# Fitting a nanobody to Clostridium thioredoxin

How does a binder grip a surface where charged and greasy groups lie side by side? This site on Clostridium thioredoxin mixes glutamates and lysines with tyrosines and aliphatic side chains, so a nanobody must cover the nonpolar parts while finding partners for any polar groups it takes out of water. All structures and binding effects here are model predictions, and experiments might tell a different story.

Target sequence: MKRLTSIEEIKKFISTNELALIYVTSKLETCSVCHMLLPKIQEQLNKFPKLEIGTVDSSEVLEVAGEFYIFSLPLIIFYAEGKEVLREGRFIAMDNLKNTVERYYNLIYK

Starting nanobody: EVQLVESGGRLVRTGGSLRLSCAASGYTVSDYTMGWFRQAPGKEREVVAAITKIFFTPWYADSVKGRFTISRDNAKNTVYLQMNSLKPEDTAVYYCARRSSSGSLQDVPSEYAYWGQGTQVTVSS

Computed backbone of the complex, before any changes:
């Protein structure tokens, strides 16, 4: 996973990878869901080696909420070919995330 | 065998327009991201435009944005580059190329696997 520390770095990550997933949290808020969710994301998505996963701390990148229209945390945003194709907030449906990633993975690589 | 054949390059006056074609054979052009590159004498090959395989999203180098349009015709298995408001600095050999599926969206020559022979575009003052 790559830690993304500026808006410019986040936009470059999205625009330079065929499949990109951004996981947005805040370290200023102790979030037990955030603690459990990240390992589950890694476990469920490790079968997709060409999927790039980036992490964003909203307390470090203060502009991210405004730039990406973020209203709650944690948030997952999945991009294919630089376009947002799925956004899952707070109570993330892991099966929907996995199935959507698999669909675009197969469209590009299968 | 994968082949890419560019055509349509010629001499045009400044301010003129030109359409380049890239006929693909041996594969379906919509299955891959396709790009147009150019190389002026004494310079490195540079990306001009690309069109993505899933969403058909066009991308343009800043130097041509607003003047050039990439498109494709899947029925003809052909990619186009419409060039408007041509300038002398657009003089180059233009190449079309097929992108590798490496995980990267970067449009640099090393991310492209198959190339045409090129077509010469010359823009006179």
């Amino acid at each position: 996973m790559k830690r993304l520390t500026s808006i410019e770095e986040i936009k470059k990550f999205i625009s330079t990878n065929e499949l990109a997933l951004i996981y947005v949290t805040s370290k200023l808020e102790t979030c037990s869901v955030c603690h459990m969710l990240l390992p589950k994301i890694q476990e469920q998505l490790n079968k997709f080696p060409k999927l790039e996963i980036g992490t964003v701390d909203s307390s470090e990148v203060l502009e991210v909420a405004g730039e990406f229209y973020i209203f709650s945390l944690p948030l997952i945003i999945f991009y294919a070919e630089g376009k947002e194709v799925l956004r899952e907030g707070r109570f993330i449906a892991m099966d929907n995330l996995k199935n959507t990633v698999e669909r675009y993975y197969n469209l590009i690589y299968k | 065998e994968v082949q890419l054949v560019e055509s349509g390059g010629r001499l045009v006056r400044t301010g003129g327009s030109l359409r380049l074609s890239c006929a693909a054979s041996g594969y379906t052009v919509s299955d891959y991201t396709m790009g147009w590159f150019r190389q002026a004498p004494g310079k490195e090959r540079e990306v001009v435009a690309a069109i993505t395989k899933i969403f058909f999203t066009p991308w343009y180098a800043d130097s041509v944005k607003g003047r050039f349009t990439i498109s494709r015709d899947n029925a003809k298995n052909t990619v186009y580059l419409q060039m408007n408001s041509l300038k002398p600095e657009d003089t180059a050999v233009y190449y079309c190329a097929r992108r590798s599926s490496s995980g990267s969206l970067q449009d640099v020559p090393s991310e492209y696997a198959y190339w045409g022979q090129g077509t010469q575009v010359t823009v006179s003052s």

Numbering runs sequentially along each chain rather than following an antibody scheme. At the start, binder CDR2 gathers around target E81, while CDR3 reaches target S15 to E18, K50 and Y109. Each variant is made from the best design so far and compared with it.

## CDR2 and CDR3 around target E81 and E18

Q: What would you expect F55->K to do to the strength of binding?

A: It is predicted to weaken it greatly. Binder F55 lies against target A80, E81, K83, V85 and Y104, and its backbone hydrogen-bonds to E81. With lysine, no reliable bound structure emerges. Losing the ring and bringing a positive charge near target K83 may both hurt, and phenylalanine stays.

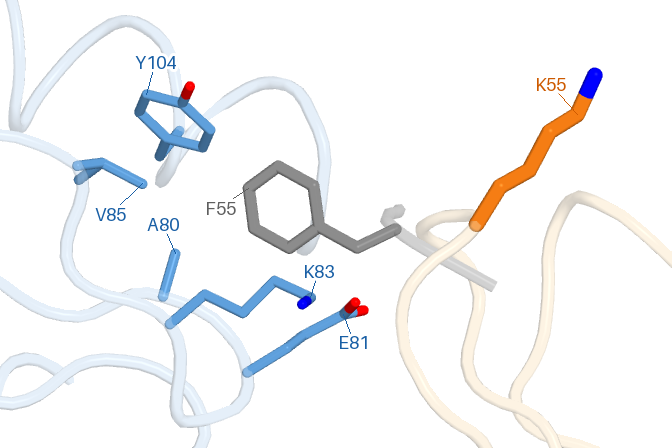
F55->K laid onto the earlier design's pose, with the old side chain gray, the new one orange, and target A80, E81, K83, V85 and Y104 blue. These views use one predicted model apiece and draw its polar contacts as dashes; a bond that most other predictions lack is treated as absent in the text.

Q: Were the binder to carry K53->G, how would it fare?

A: Far worse, by prediction. Binder K53 rests on target I108 and hydrogen-bonds to that residue's backbone, while its own backbone bonds to target E81. The glycine variant cannot be placed with confidence and is dropped. Removing the side chain plausibly releases a tether and loosens CDR2.

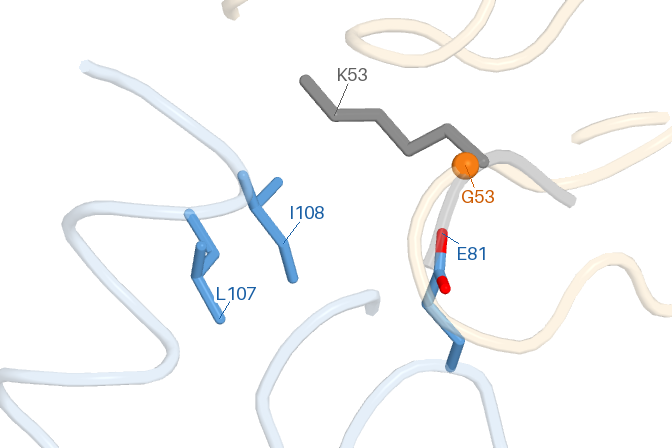
K53->G, shown with target E81, L107 and I108.

Q: Briefly: S104->V and binding?

A: It impairs predicted binding. Binder S104 only grazes target T16 and E18, and the valine complex is too uncertain to read, so contacts do not explain the loss. This stretch of CDR3 may accommodate a β-branched side chain poorly. Serine stays.

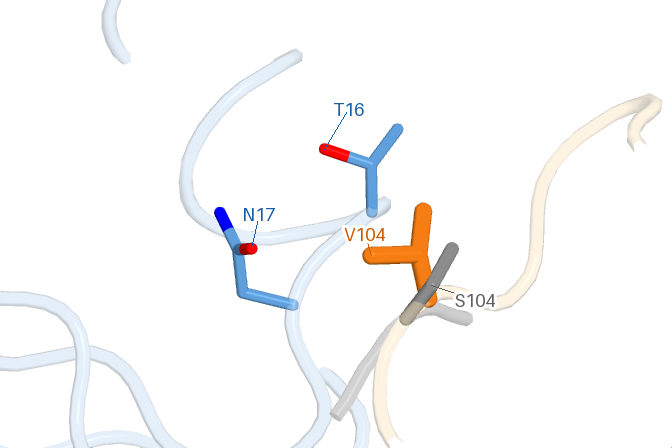
S104->V, shown with target T16 and N17.

Q: Is I54->L a gain-of-affinity edit?

A: No, computed affinity is about the same. Like isoleucine, leucine meets target E81, Y104, L107 and I108 and forms a backbone hydrogen bond to E81, although binder F55 loses touch with target Y104. Either aliphatic shape seems to suit this largely nonpolar patch, and the starting design remains the best so far.

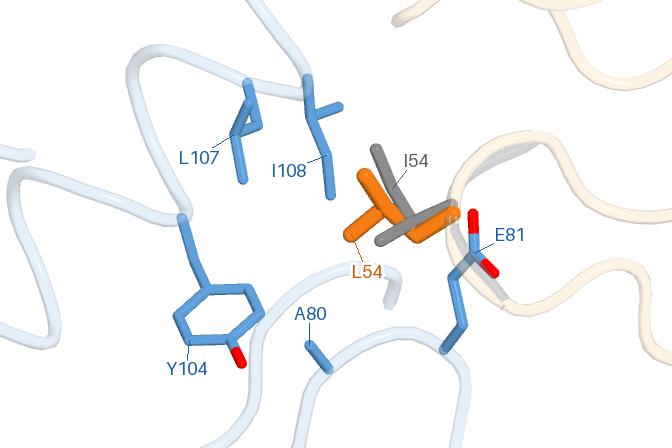
I54->L, shown with target A80, E81, Y104, L107 and I108.

Q: What effect, if any, would you expect from L105->R?

A: Predicted binding strengthens, and the edit is carried forward. Binder L105 presses against target S15, T16, N17, E18 and E81, with a backbone-to-backbone hydrogen bond to T16. Arginine only brushes T16, N17 and E18.

Elsewhere, binder T57 gains a hydrogen bond to the target E81 backbone, binder W59 meets target S15, and binder D62 forms a salt bridge with target K12. Binder I54 loses contact with target Y104 and I108, and binder F55 stops packing against target E81. The benefit may come from this resettling of the interface, since arginine itself touches so little.

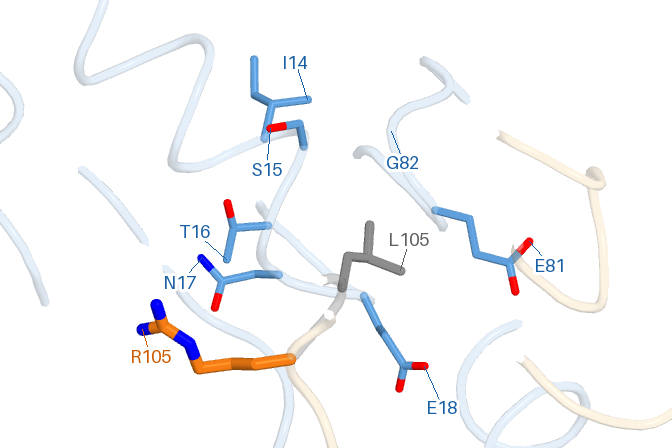
L105->R, shown with target I14 to E18, E81 and G82.

## CDR3 and the flank of CDR2

Q: How would a binder with R99->W compare with the best design so far?

A: It is expected to do far worse. Binder R99 forms a salt bridge with target E18, which a bulky, neutral indole cannot replace. The variant has no trustworthy bound structure, so the lost charge pair is an inferred cause, and crowding could contribute. Arginine stays.

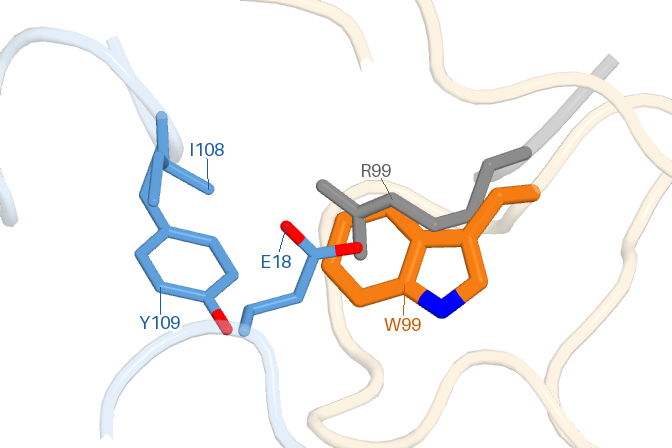
R99->W, shown with target E18, I108 and Y109.

Q: In short, what does G103->A do to binding?

A: It impairs it in the model. Binder G103 lightly touches target E18, K50 and Y109. Alanine gains a backbone hydrogen bond to Y109, and binder W59 gains contact with target T16, so the contacts do not account for the decline. The loop may prefer a conformation that comes more easily to glycine, which is retained.

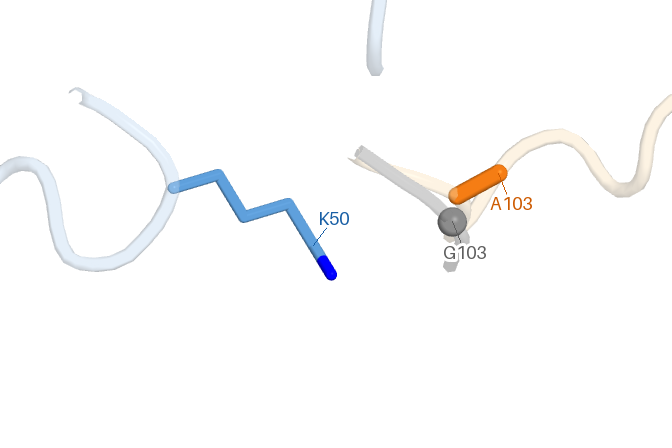
G103->A, shown with target K50.

Q: Does W59->N raise affinity?

A: No, it reduces predicted affinity. Binder W59 leans on target S15, which the smaller asparagine hardly reaches. Binder Q106 also trades its packing against target T16 for a hydrogen bond to the target S15 backbone. The broad indole probably covers this edge of the site better, and it stays.

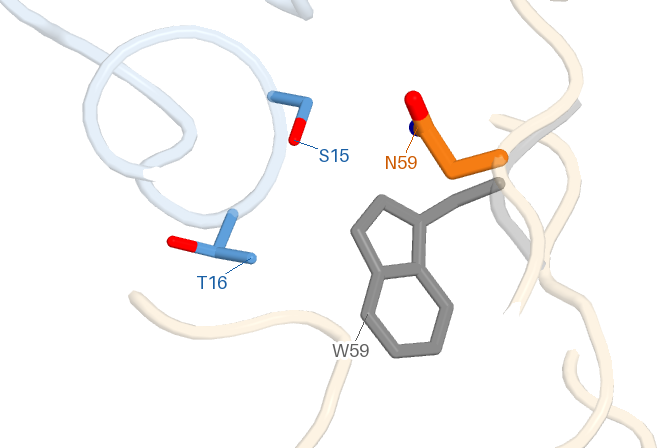
W59->N, shown with target S15 and T16.

Q: How would you expect binding strength to respond to G103->L?

A: It is predicted to fall sharply. Binder G103 skims target E18, K50 and Y109, whereas the leucine variant finds no dependable fit and is set aside. Leucine costs more than alanine does, which suggests a tight turn with little room for a side chain.

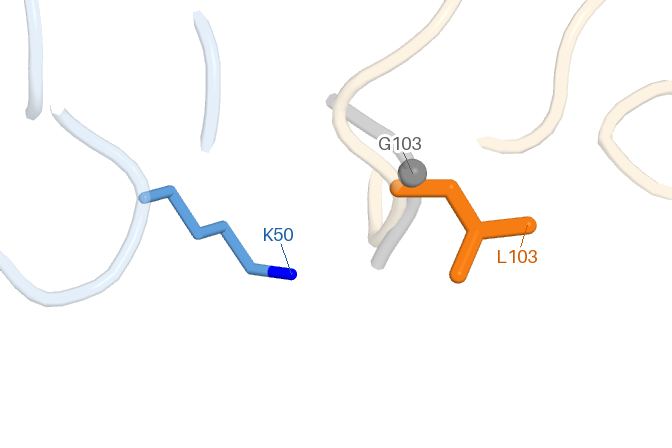
G103->L, shown with target K50.

## CDR2 at the target E81 loop

Q: Were the binder to carry F55->T, how would it do?

A: Worse than the best design so far, by prediction. Threonine keeps the backbone hydrogen bond to target E81 and adds one from its side chain, but of the ring's contacts with target A80, K83, V85 and Y104, only that with K83 survives.

Binder T57 exchanges its bond to the target E81 backbone for contact with target K83. Binder W59 gains a hydrogen bond to target S15 and contact with target T16, while binder D62 loses its salt bridge. Together with the lysine result, this suggests that position 55 needs a broad nonpolar surface. F55 stays.

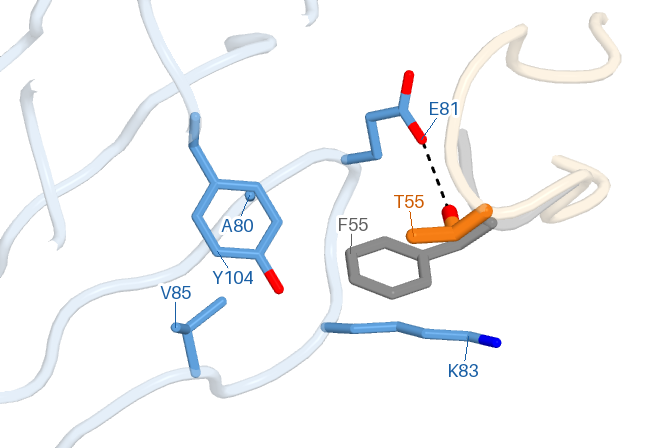
F55->T, shown with target A80, E81, K83, V85 and Y104.

Q: Briefly: T52->I and binding?

A: It severely impairs modelled binding. Binder T52 sits against target E81 and hydrogen-bonds to it, while isoleucine yields no credible complex. A larger side chain without a hydroxyl would plausibly crowd the carboxylate and deprive it of a partner. Threonine is kept.

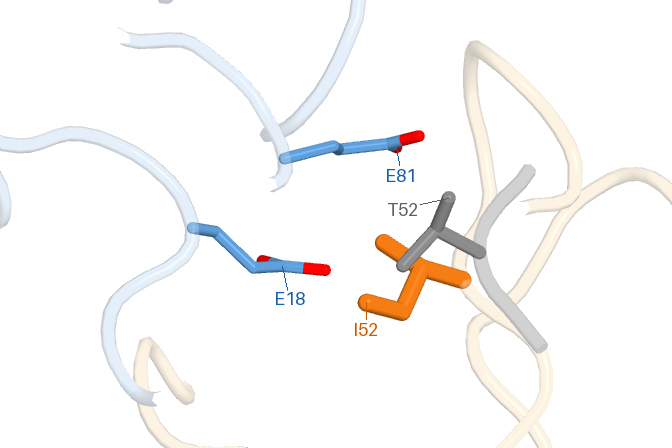
T52->I, shown with target E18 and E81.

## CDR3 along target T16, E18, K50 and Y109

Q: Is S101->Y a gain-of-affinity edit?

A: Yes, predicted affinity improves, and Y101 joins R105 in the best design so far. Serine scarcely reaches target Y109, whereas tyrosine spreads over target E18, I108 and Y109 and makes a backbone hydrogen bond to target K50, as binder S102 loses its own.

Binder W59 gains a hydrogen bond to target S15 and contact with target T16, and binder S104 gains a hydrogen bond to target E52. The ring probably helps by covering surface that serine leaves exposed.

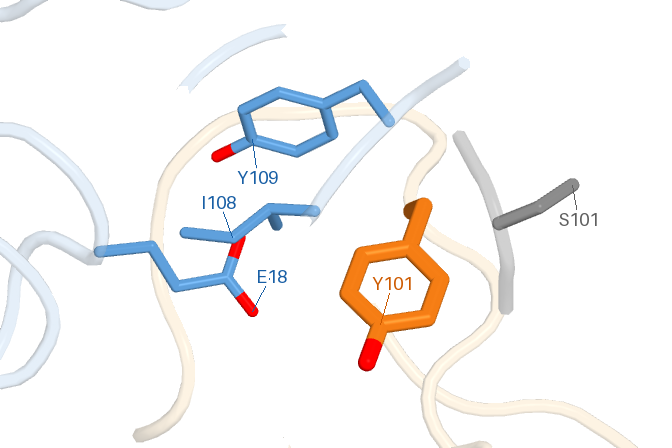
S101->Y, shown with target E18, I108 and Y109.

Q: What would you expect S104->G to do, if anything?

A: Next to nothing, according to the prediction. Glycine preserves the backbone-to-backbone hydrogen bond with target E18 but gives up serine's contacts with target K50 and E52, including the bond to E52. Binder Q106 also stops packing against target T16. The serine side chain thus appears dispensable, although valine fares poorly in the starting design. The edit is not adopted.

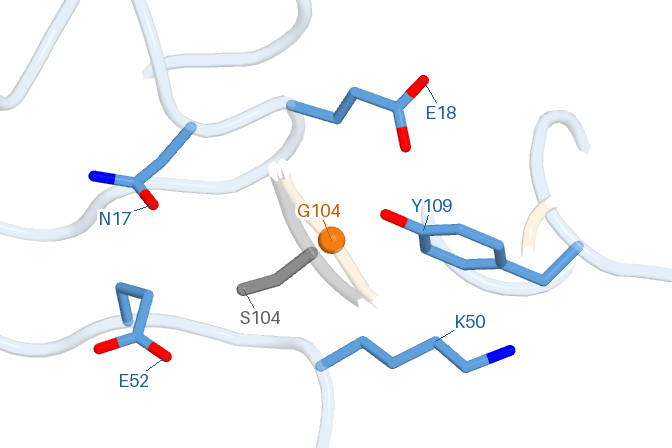
S104->G, shown with target N17, E18, K50, E52 and Y109.

Q: How would Y101->I fare relative to the best design so far?

A: It is computed to fare worse. Isoleucine keeps the backbone bond to target K50 but loses the ring's contacts with target E18, I108 and Y109. Binder S102 regains its bond to target K50, yet binder K53 no longer rests on target I108, and binder S104 lets go of target E52. Tyrosine's reach and flat shape seem to matter more than greasiness alone, and it stays.

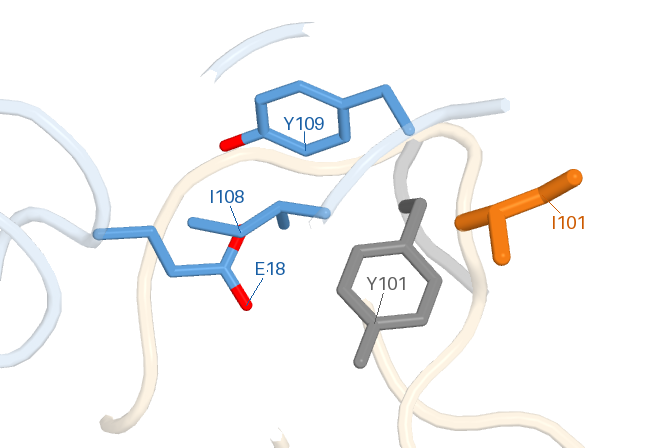
Y101->I, shown with target E18, I108 and Y109.

Q: What does S102->Q do to binding?

A: It has no appreciable predicted effect. Serine and glutamine alike make only glancing contact with target K50, so the longer polar side chain apparently finds nothing more to hold. S102 remains.

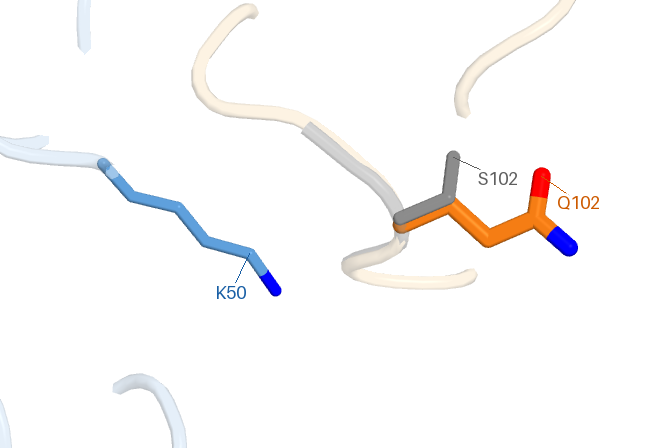
S102->Q, shown with target K50.

Q: Does Q106->I increase affinity?

A: Yes, modelled affinity improves, and the edit is kept. Both residues lie against target T16 and share a backbone-to-backbone hydrogen bond with it. Isoleucine gives up glutamine's bond to the target S15 backbone but adds contact with target E18, while binder S104 packs less against target E52. Covering the carbon atoms of these polar residues may be worth more than a hydrogen bond that water can also supply.

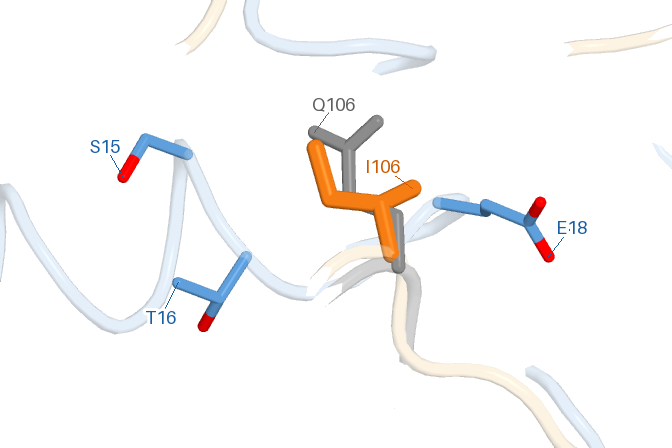
Q106->I, shown with target S15, T16 and E18.

## The whole interface

The best design overall carries L105->R, S101->Y and Q106->I. It is predicted to be far better than the start, and its interface is modelled with confidence.

Final sequence: EVQLVESGGRLVRTGGSLRLSCAASGYTVSDYTMGWFRQAPGKEREVVAAITKIFFTPWYADSVKGRFTISRDNAKNTVYLQMNSLKPEDTAVYYCARRSYSGSRIDVPSEYAYWGQGTQVTVSS

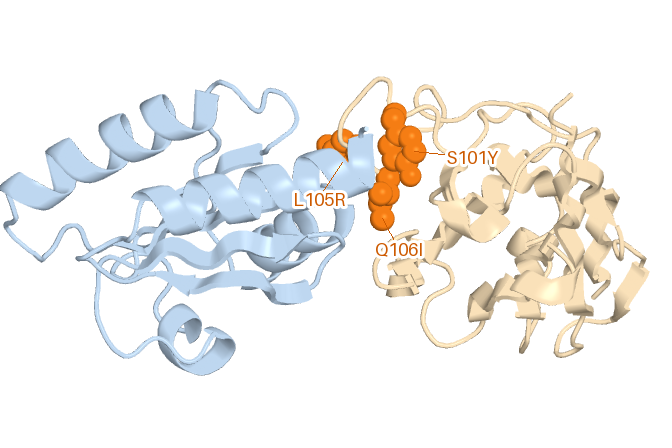
The final complex, with the target pale blue, the binder pale orange, and the side chains that differ from the start as orange spheres.

In CDR2, the predictions favor hydrogen bonds around target E81, supplied by a small hydroxyl side chain at binder position 52 and the backbone of positions 53 to 55. Alongside these they favor lysine at 53 reaching target I108, an aliphatic residue at 54, an aromatic ring at 55 over target V85 and Y104, and tryptophan at 59 beside target S15.

In CDR3, they favor arginine at binder position 99 paired with target E18, tyrosine at 101 against target I108 and Y109, glycine at 103, and isoleucine at 106 over target T16 and E18. Arginine is preferred to leucine at 105, perhaps indirectly, while 102 tolerates glutamine and 104 tolerates glycine.

The predictions argue against removing the polar partners of target E81 and E18, stripping the side chain from binder position 53, replacing the rings at 55, 59 or 101 with nonaromatic side chains, adding bulk at 103, or placing valine at 104.